Interviewer: A phenylalanine sits among prolines on a helix of our target, a gamma-glutamylcyclotransferase AIG2-like domain-containing protein from Actinomycetota. The binder is a nanobody, numbered sequentially rather than by an antibody scheme.

The target sequence is: MSKQCRVVDEVFCYGTLLPGEQRWPFLAPFVLEHEPDQVSGRLYDTGLGYPAALFDRVGIIHGIRFRLESKRISEALTLLDEIEGAVEGLYHRVFLVTAMGFGVHAYQYGGDLKGLIDLPNGNWLAHQ

The starting nanobody is: QWQLVESGGGLVQAGGSLRLSCTASGFTLRNDYVGWYRQTAGNEREWVAFITGRSHTVYADSVEGRFTISRDNAKNTVYLQMNSLKPEDTAVYYCAALPTNLRTGRSRTYWGQGTPVTVSS

Predicted structure:
């Protein structure tokens, strides 16, 4: 696990924060650029209209890496923690390195594992 | 039906003020995340301001110091107070609300119909 000396200003999203999805309007104001990317882990359907990722499991998760406005990164992460339910422990913000080699923030599911539906292709948008 | 309704738009001289309202019917805005956006003809919607469920506020650089977003839960309404208006603020203003309870499966964003604002020079 590498420790970065500079502020991490990229976020990897794989679900409802993606462009065209329900929560995109709340991420979009902070986004400078975005590009498709992948992270190691396993993706599940919660059955509640949003996905759950477990990054310490075998698999590939497809998503988008967003570079955020550096001056607003603290504001953006505070908002994202609230809307991802991280304040209540439903998701946990973690640091990952993507398949393309970028350090990113991402949200790992921390809720009940019972009833999760495996998405072996690791792609929320294709599943819908 | 669940709706958001914007009101308070109109014609105003540069340097003037307007107060926009975003009122929900069919659901409660209490602790919802609410944003204001604006759109000019031929362009994508531009974000203006957010208010979070815990009343943290965030503003676009172009409006910071001039606009204030606030919440009145008793009236089920979010306001955008717009001061020191400029012609560049001319747009249709929309509010959007995201109910906050992920554990019950509520993730849908609701949009208002928009309220036009014209700032003349």
């Amino acid at each position: 696990m590498s420790k970065q000396c500079r502020v991490v200003d990229e976020v990897f999203c794989y679900g409802t924060l993606l462009p065209g999805e329900q929560r995109w309007p709340f991420l979009a104001p902070f986004v400078l650029e975005h590009e498709p990317d992948q992270v190691s882990g396993r993706l599940y359907d919660t059955g509640l209209g949003y996905p759950a990722a477990l990054f310490d499991r075998v698999g590939i998760i497809h998503g988008i890496r967003f570079r955020l406005e550096s001056k607003r990164i603290s504001e953006a992460l505070t908002l994202l923690d609230e809307i991802e339910g991280a304040v209540e422990g439903l998701y946990h913000r973690v640091f990952l390195v993507t398949a393309m080699g970028f350090g990113v923030h991402a949200y790992q599911y921390g809720g009940d594992l019972k009833g999760l539906i495996d998405l072996p292709n690791g792609n929320w948008l294709a599943h819908q | 039906q669940w709706q958001l309704v914007e009101s308070g738009g109109g014609l105003v001289q540069a340097g003037g003020s307007l107060r926009l309202s975003c009122t929900a019917s069919g659901f409660t805005l209490r602790n919802d995340y609410v944003g204001w956006y604006r759109q000019t003809a031929g362009n994508e919607r531009e974000w203006v301001a957010f208010i979070t469920g815990r009343s943290h506020t965030v503003y676009a650089d172009s409006v910071e110091g001039r606009f204030t977003i606030s919440r009145d839960n008793a009236k089920n309404t979010v306001y955008l107070q717009m001061n020191s208006l400029k012609p560049e603020d001319t747009a249709v203003y929309y509010c959007a609300a995201l109910p906050t309870n992920l554990r019950t499966g509520r993730s849908r964003t609701y949009w208002g119909q928009g309220t036009p604002v014209t700032v003349s020079s």

Designer: All the structures and binding changes we discuss are computed predictions, not observations. Each mutant is built on and compared with the baseline, the best design so far.

Interviewer: Take binder edits Val58Ser in CDR2 and Thr109Leu in CDR3. The start has no reliable pose, so the old contacts are unknown. Is affinity likely to rise or fall?

Designer: It is predicted to fall, so the start stays. The mutant cannot be placed reliably either, and no contacts explain the loss.

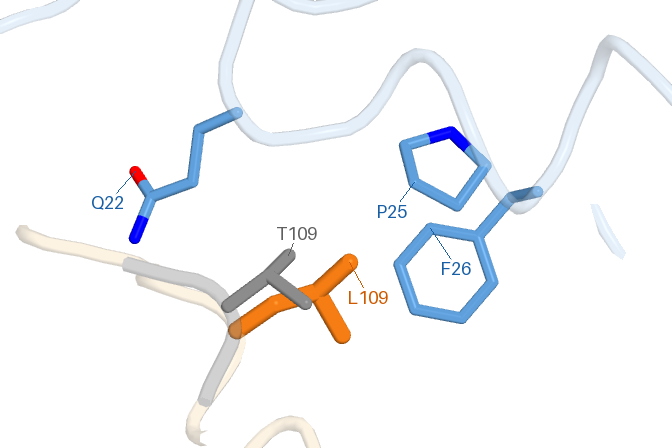
Thr109Leu with target Gln22, Pro25 and Phe26; close-ups show the old side chain gray, the new one orange and target residues blue. Each close-up shows one of several predicted models, with close polar atoms joined by dashes; a bond that most other predictions lack is treated as absent in the text.

Interviewer: After Ala97Pro and Leu102Met, both in CDR3 and again without known contacts, is binding more or less avid?

Designer: Less avid, by prediction, and both edits are dropped. There is still no trustworthy pose to suggest why.

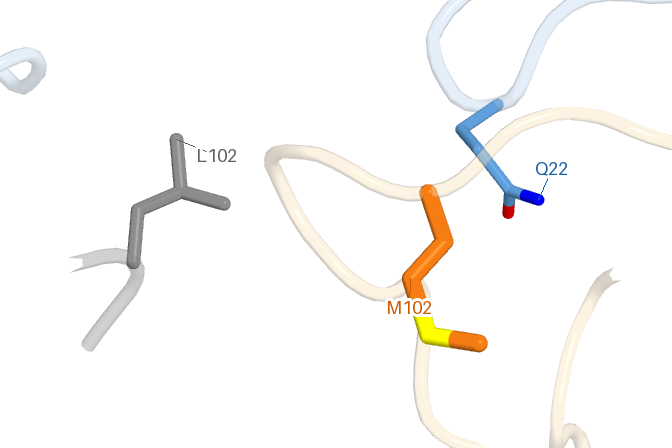
Leu102Met with target Gln22, the old binder laid onto the new pose.

Interviewer: True or false: His56Arg in CDR2 with Ser replacing Arg in CDR3, Arg108Ser, loosens binding relative to that unplaced start.

Designer: False; predicted binding tightens, and this becomes the baseline. A pose emerges, with Arg56 forming a salt bridge to target Glu82 and Ser108 hydrogen-bonding to target Gln22 through backbone and side chain. Either edit could be helping to orient the binder.

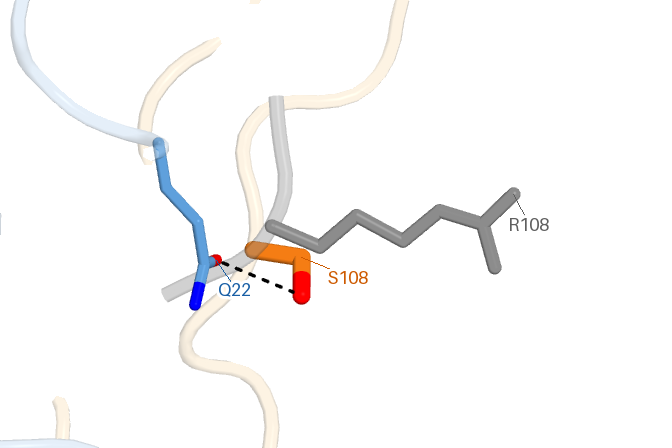
Arg108Ser with target Gln22.

Interviewer: In CDR1, Tyr33 lies against target Leu79 and Glu82, hydrogen-bonding to the latter. In CDR3, Ser107 grazes target Gln22 and Leu48. How do you assess Tyr33Ile with Ser107Phe?

Designer: A large affinity gain is predicted, and both carry forward. Ile33 nestles against target Phe26, Leu79, Glu82 and Ile83, while Phe107 meets target Thr16 and Gly49. Binder Thr52 and the Gly53 backbone now hydrogen-bond to Glu82. A compact aliphatic side chain plausibly suits this largely greasy patch and frees the glutamate for CDR2, though the two edits aren't separated.

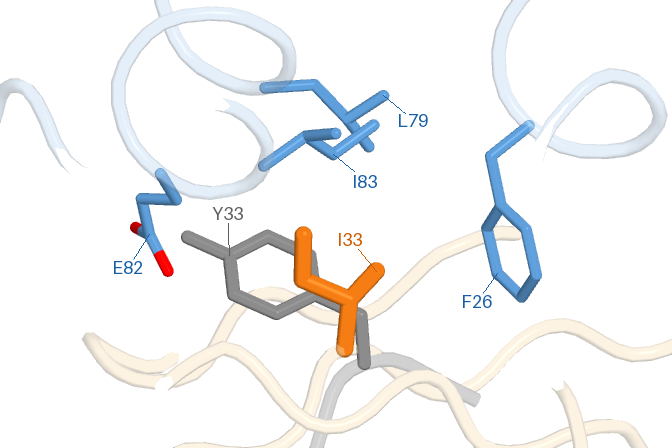
Tyr33Ile with target Phe26, Leu79, Glu82 and Ile83.

Interviewer: In CDR2, Phe50 rests on target Phe26, Pro29, Phe30 and Leu79, and Arg56 now only skims target Thr78. After Phe50Arg and Arg56Tyr, is binding stronger or weaker?

Designer: Far weaker, in the prediction, so neither is kept. The binder no longer has a dependable pose. Burying a charge among those nonpolar residues is the likely problem, although Tyr56 may contribute.

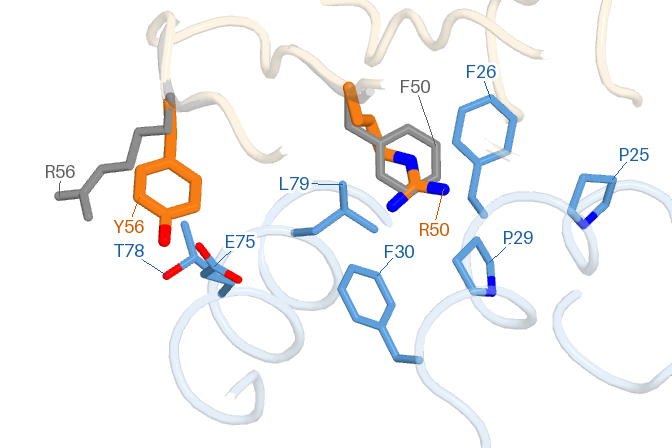
Phe50Arg and Arg56Tyr laid onto the earlier pose, with target Phe26, Pro29, Phe30, Thr78 and Leu79.

Interviewer: Binder Val58 contacts target Phe30 and Glu75. True or false: the Val58Thr mutant binds less tightly.

Designer: False; it is expected to bind more tightly and becomes the baseline. Thr58 keeps only the Glu75 contact, and binder Leu102 loses one with target Glu84. Threonine is about valine's size but trades a methyl for a hydroxyl, probably a better neighbour for a carboxylate.

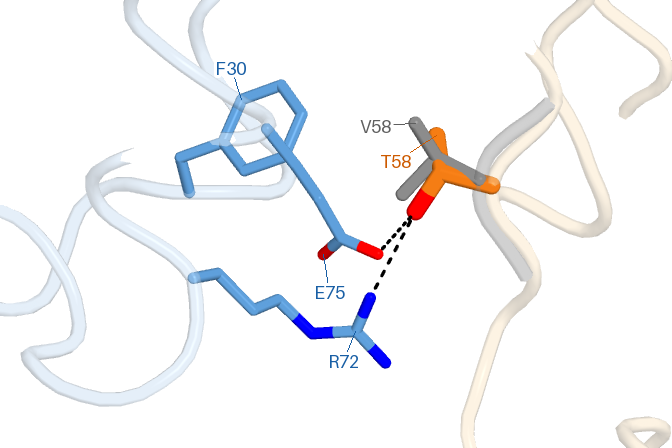
Val58Thr with target Phe30, Arg72 and Glu75.

Interviewer: Binder Phe107 now leans on target Tyr50. Is Phe107Pro likely to gain or lose affinity?

Designer: Likely neither; modelled affinity holds, and the baseline stays. Proline also sits against Tyr50, which suggests this contact needs no aromatic ring from the binder.

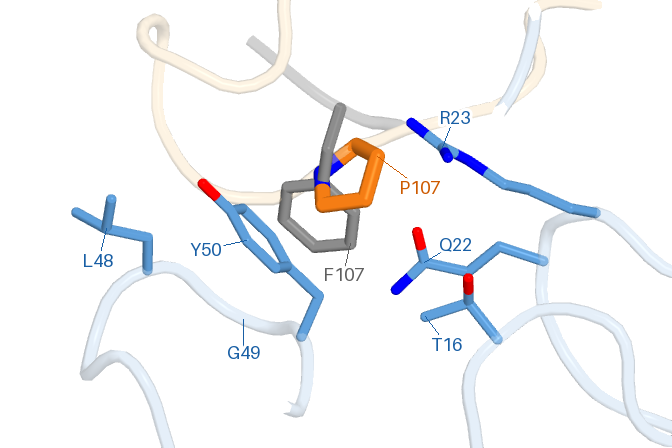
Phe107Pro with target Gln22, Arg23, Leu48, Gly49 and Tyr50.

Interviewer: Thr58 touches target Glu75, and Ala96 in CDR3 just reaches target Phe26. After Thr58Gln and Ala96Val, is binding more or less avid?

Designer: Less avid, as computed, so both are discarded. Gln58 contacts Glu75 and hydrogen-bonds to its backbone, Val96 presses on Phe26, and binder Phe107 picks up target Gln22. Those added contacts don't explain the loss; one of the larger side chains may fit awkwardly.

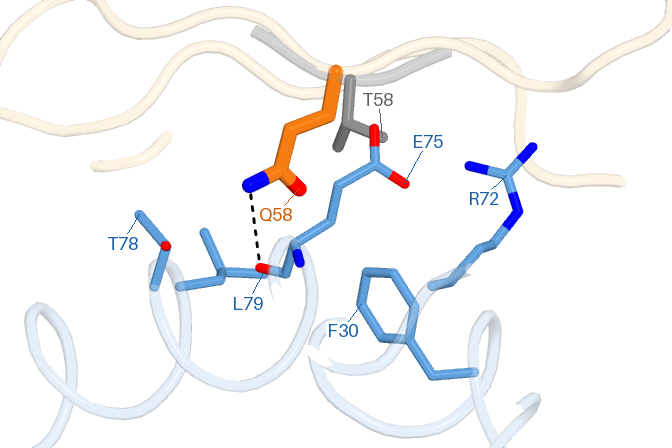
Thr58Gln with target Phe30, Arg72, Glu75, Thr78 and Leu79.

Interviewer: Leu102 sits against target Tyr50 and Leu90, while Ser108 now only brushes target Gln22. True or false: Leu102Ile with Ser108Asn weakens binding.

Designer: False; predicted binding is roughly equal, and the baseline stands. Ile102 eases away from both partners while Asn108 settles against Gln22, so small effects may cancel.

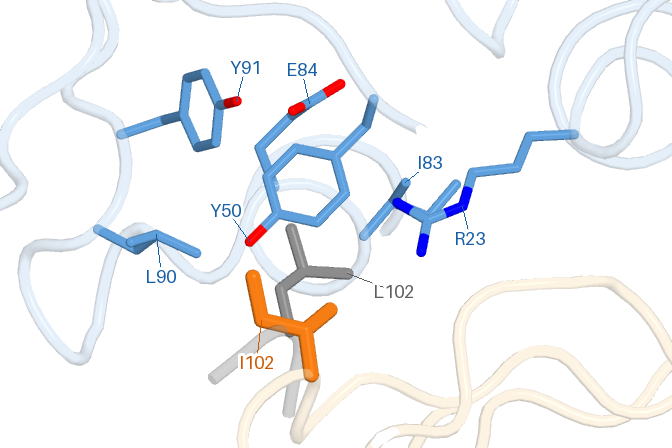
Leu102Ile with target Tyr50, Glu84, Leu90 and Tyr91.

Interviewer: Gly35 in CDR1 lightly touches target Phe26, and Phe107 has its contact with target Tyr50. What is your assessment of Gly35Val with Phe107Trp?

Designer: A large predicted loss of affinity, so neither survives. No convincing pose remains. Both edits add bulk, and I suspect valine crowds the space glycine leaves for Phe26, but the tryptophan could also be responsible.

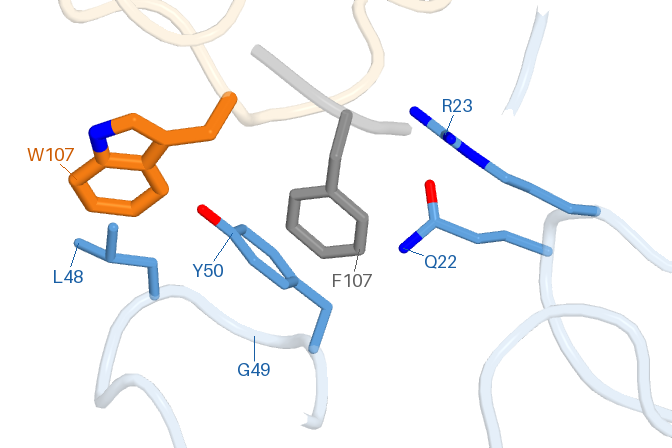
Phe107Trp with target Gln22, Arg23, Leu48, Gly49 and Tyr50.

Interviewer: Arg54 in CDR2 grazes target Glu82 and Val87, and Thr58 rests on target Glu75. After Arg54Lys and Thr58Ala, is binding tighter or looser?

Designer: Much looser, by prediction, and the baseline is retained. Lys54 keeps the same faint contacts, while Ala58 scarcely reaches Glu75. Losing threonine's hydroxyl and packing seems the likelier cause, though this pair cannot prove it.

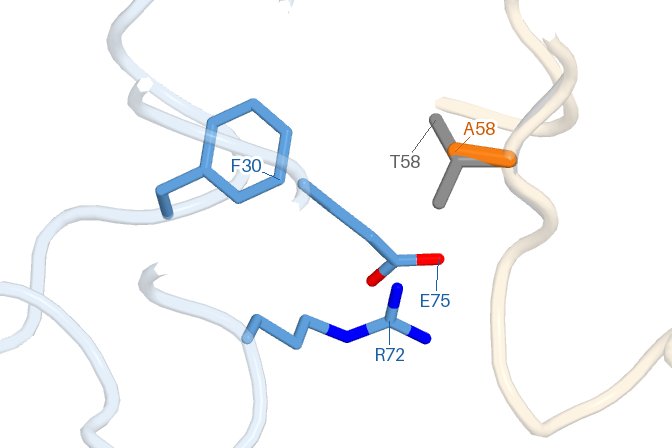
Thr58Ala with target Phe30, Arg72 and Glu75.

Interviewer: With Thr58 on target Glu75 and Ser108 skimming target Gln22, true or false: Thr58Ser plus Ser108Lys binds less tightly.

Designer: False; computed binding is about equal, so nothing is adopted. Ser58 hydrogen-bonds to Glu75, and Lys108 stays marginal. Binder Ala96 and Leu102 gain packing against target Phe26 and Glu84, respectively. A small hydroxyl side chain seems to suit position 58 in this pose; the earlier serine came with a different edit and no settled pose.

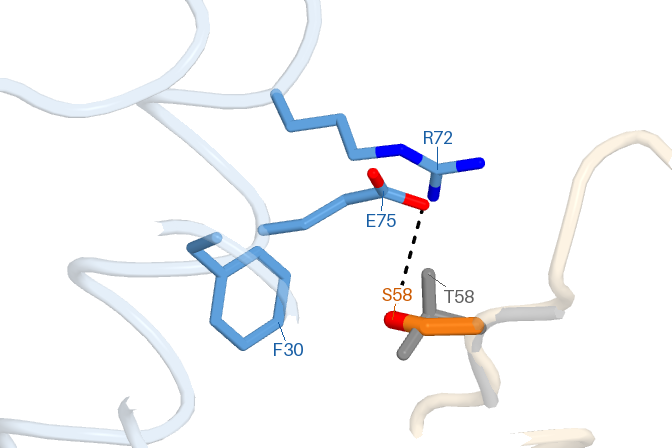
Thr58Ser with target Phe30, Arg72 and Glu75.

Interviewer: In CDR3, Arg103 brushes target Leu90 and Gly111, and Phe107 meets target Tyr50. Should Arg103Lys with Phe107Ser gain or lose affinity?

Designer: Probably neither; predicted affinity holds, as does the baseline. Lys103 lies against Leu90, and the Ser107 backbone hydrogen-bonds to target Arg23. These may compensate for the ring, or it may contribute little anyway.

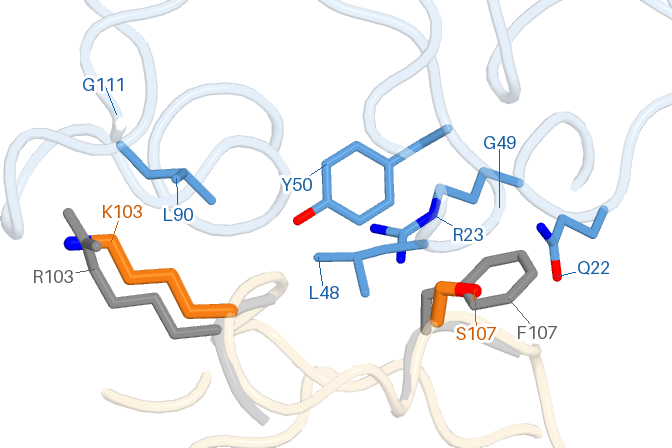
Phe107Ser and Arg103Lys with target Arg23, Tyr50, Leu90 and Gly111.

Interviewer: Ile33 contacts target Phe26, Leu79, Glu82 and Ile83. After Ile33Val, with Phe107Ser again removing the ring beside target Tyr50, is binding more or less avid?

Designer: Apparently neither; it looks unchanged in the prediction, and the baseline remains. Val33 keeps the three hydrophobic partners, which may be what matters. Ser107 only skims its neighbours, and binder Thr100 gains contact with Ile83.

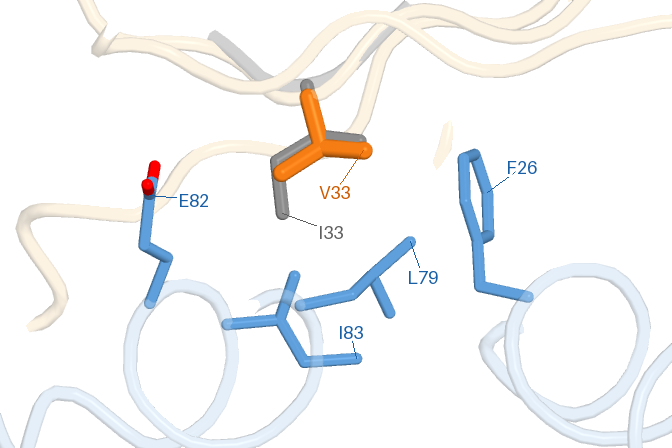
Ile33Val with target Phe26, Leu79, Glu82 and Ile83.

Interviewer: In CDR3, Pro99 just reaches target Arg23, as Arg103 does target Leu90 and Gly111. True or false: Pro99Leu with Arg103Gly weakens binding.

Designer: True, as modelled, so both are dropped. Neither new residue holds a lasting contact, and binder Leu102 leaves Leu90, although binder Gly105, Arg106 and Phe107 gain contacts with target Tyr50, Leu48 and Thr16, respectively. Removing a proline and adding a glycine may make the loop too flexible.

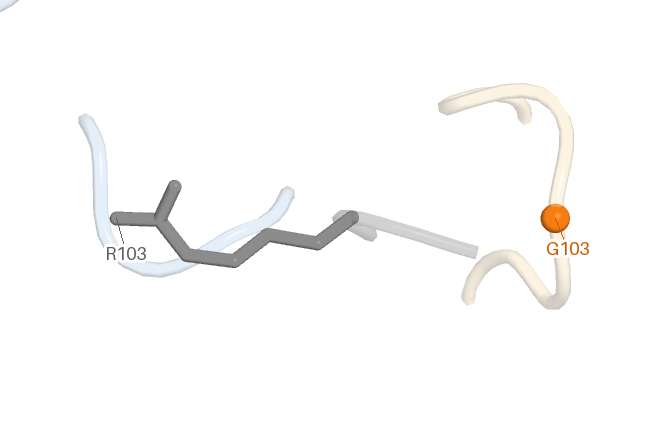
Arg103Gly, the old binder laid onto the new pose, with no target residue near enough to draw.

Interviewer: Starting from Arg103 at the fringe of target Leu90 and Gly111, and Phe107 on target Tyr50, assess Arg103Val with Phe107Asp.

Designer: Affinity is expected to drop sharply, and neither is kept. Asp107 forms a salt bridge with target Arg23 and binder Arg54 closes on target Glu82, but the pose shifts, Val103 has no stable partner and binder Leu102 loses Leu90. The new charge pair may pull the loop out of place, or losing the long basic side chain at 103 may matter.

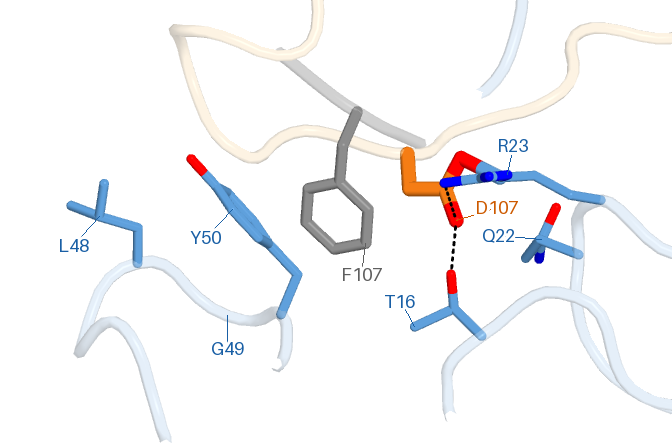
Phe107Asp with target Gln22, Arg23, Leu48, Gly49 and Tyr50.

Interviewer: Arg54 grazes target Glu82 and Val87, and Arg56 grazes target Thr78. After Arg54Leu and Arg56His, is binding stronger or weaker?

Designer: Predicted binding looks unchanged, so the baseline stays. Leu54 lies against Glu82 and makes a backbone hydrogen bond to it, His56 rests on Thr78, and binder Thr52 reaches target Leu79. Neither positive charge seems essential in this pose.

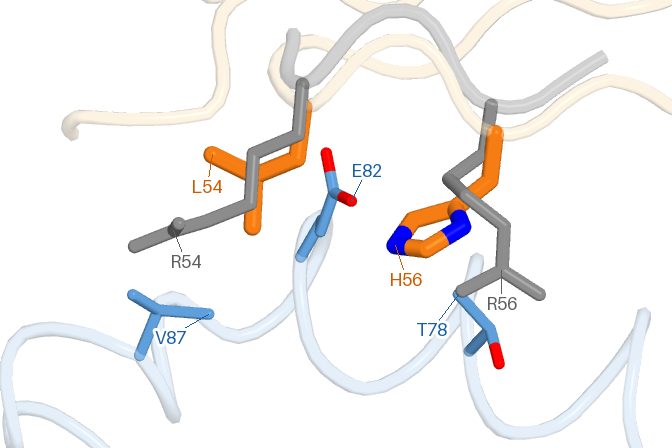
Arg54Leu and Arg56His with target Thr78, Glu82 and Val87.

Interviewer: The Gly53 backbone in CDR2 hydrogen-bonds to target Glu82, which Thr100 in CDR3 lightly touches. True or false: Gly53His with Thr100His binds less tightly.

Designer: True, and the predicted loss is large, so both are rejected. His53 still contacts and hydrogen-bonds to Glu82, and His100 hydrogen-bonds to target Glu88, so contacts alone don't explain it. The CDR2 turn may need glycine, or either ring may crowd the site.

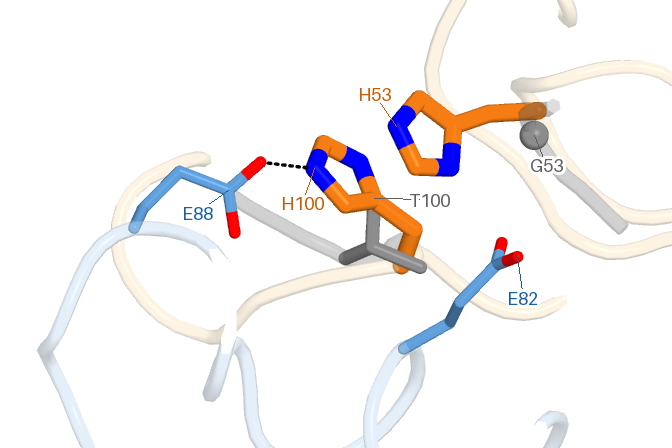
Thr100His and Gly53His with target Glu82 and Glu88.

Interviewer: Which design comes out best overall?

Designer: The one carrying Tyr33Ile, His56Arg, Val58Thr, Ser107Phe and Arg108Ser. It is predicted to bind far better than the start, with moderate confidence in its interface.

Its sequence is: QWQLVESGGGLVQAGGSLRLSCTASGFTLRNDIVGWYRQTAGNEREWVAFITGRSRTTYADSVEGRFTISRDNAKNTVYLQMNSLKPEDTAVYYCAALPTNLRTGRFSTYWGQGTPVTVSS

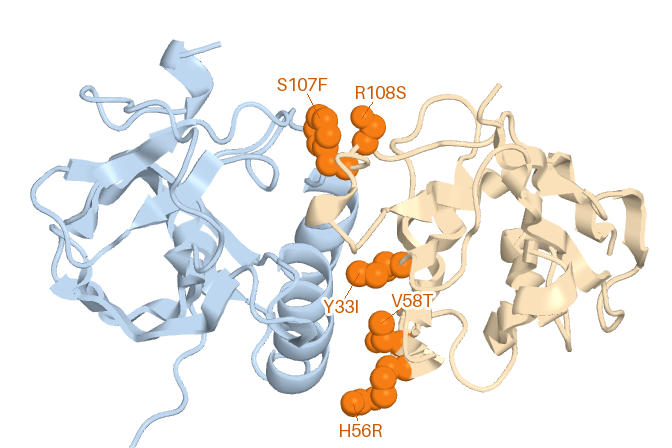
The whole final complex, target pale blue and binder pale orange, with side chains that differ from the start as orange spheres.

Interviewer: What does this target want from a binder?

Designer: The predictions favor a hydrophobic centre around target Phe26, Leu79 and Ile83, supplied by binder Phe50, Leu98 and isoleucine or valine at 33. Beside it, they favor binder Thr52 and Gly53 hydrogen-bonding to target Glu82, and threonine or serine at 58 facing target Glu75.

The modelled framework contributes too, though no edit probes it. Binder Tyr37 and Trp111 cover target Pro25, Trp47 meets target Pro29 and Arg72, and Asp61 pairs with target Lys71 and Arg72, despite target Glu69 nearby. In CDR3, Thr109 hydrogen-bonds to target Gln22, and an aliphatic residue at 102 reaches target Tyr50 and Leu90, while binder positions 107 and 108 accept several side chains.

The warnings come from paired edits, so they are less certain. On the binder, the predictions discourage charge at 50, bulk at glycines 35 and 53, alanine or glutamine at 58, and CDR3 changes that draw Leu102 off target Leu90, even when they add a salt bridge.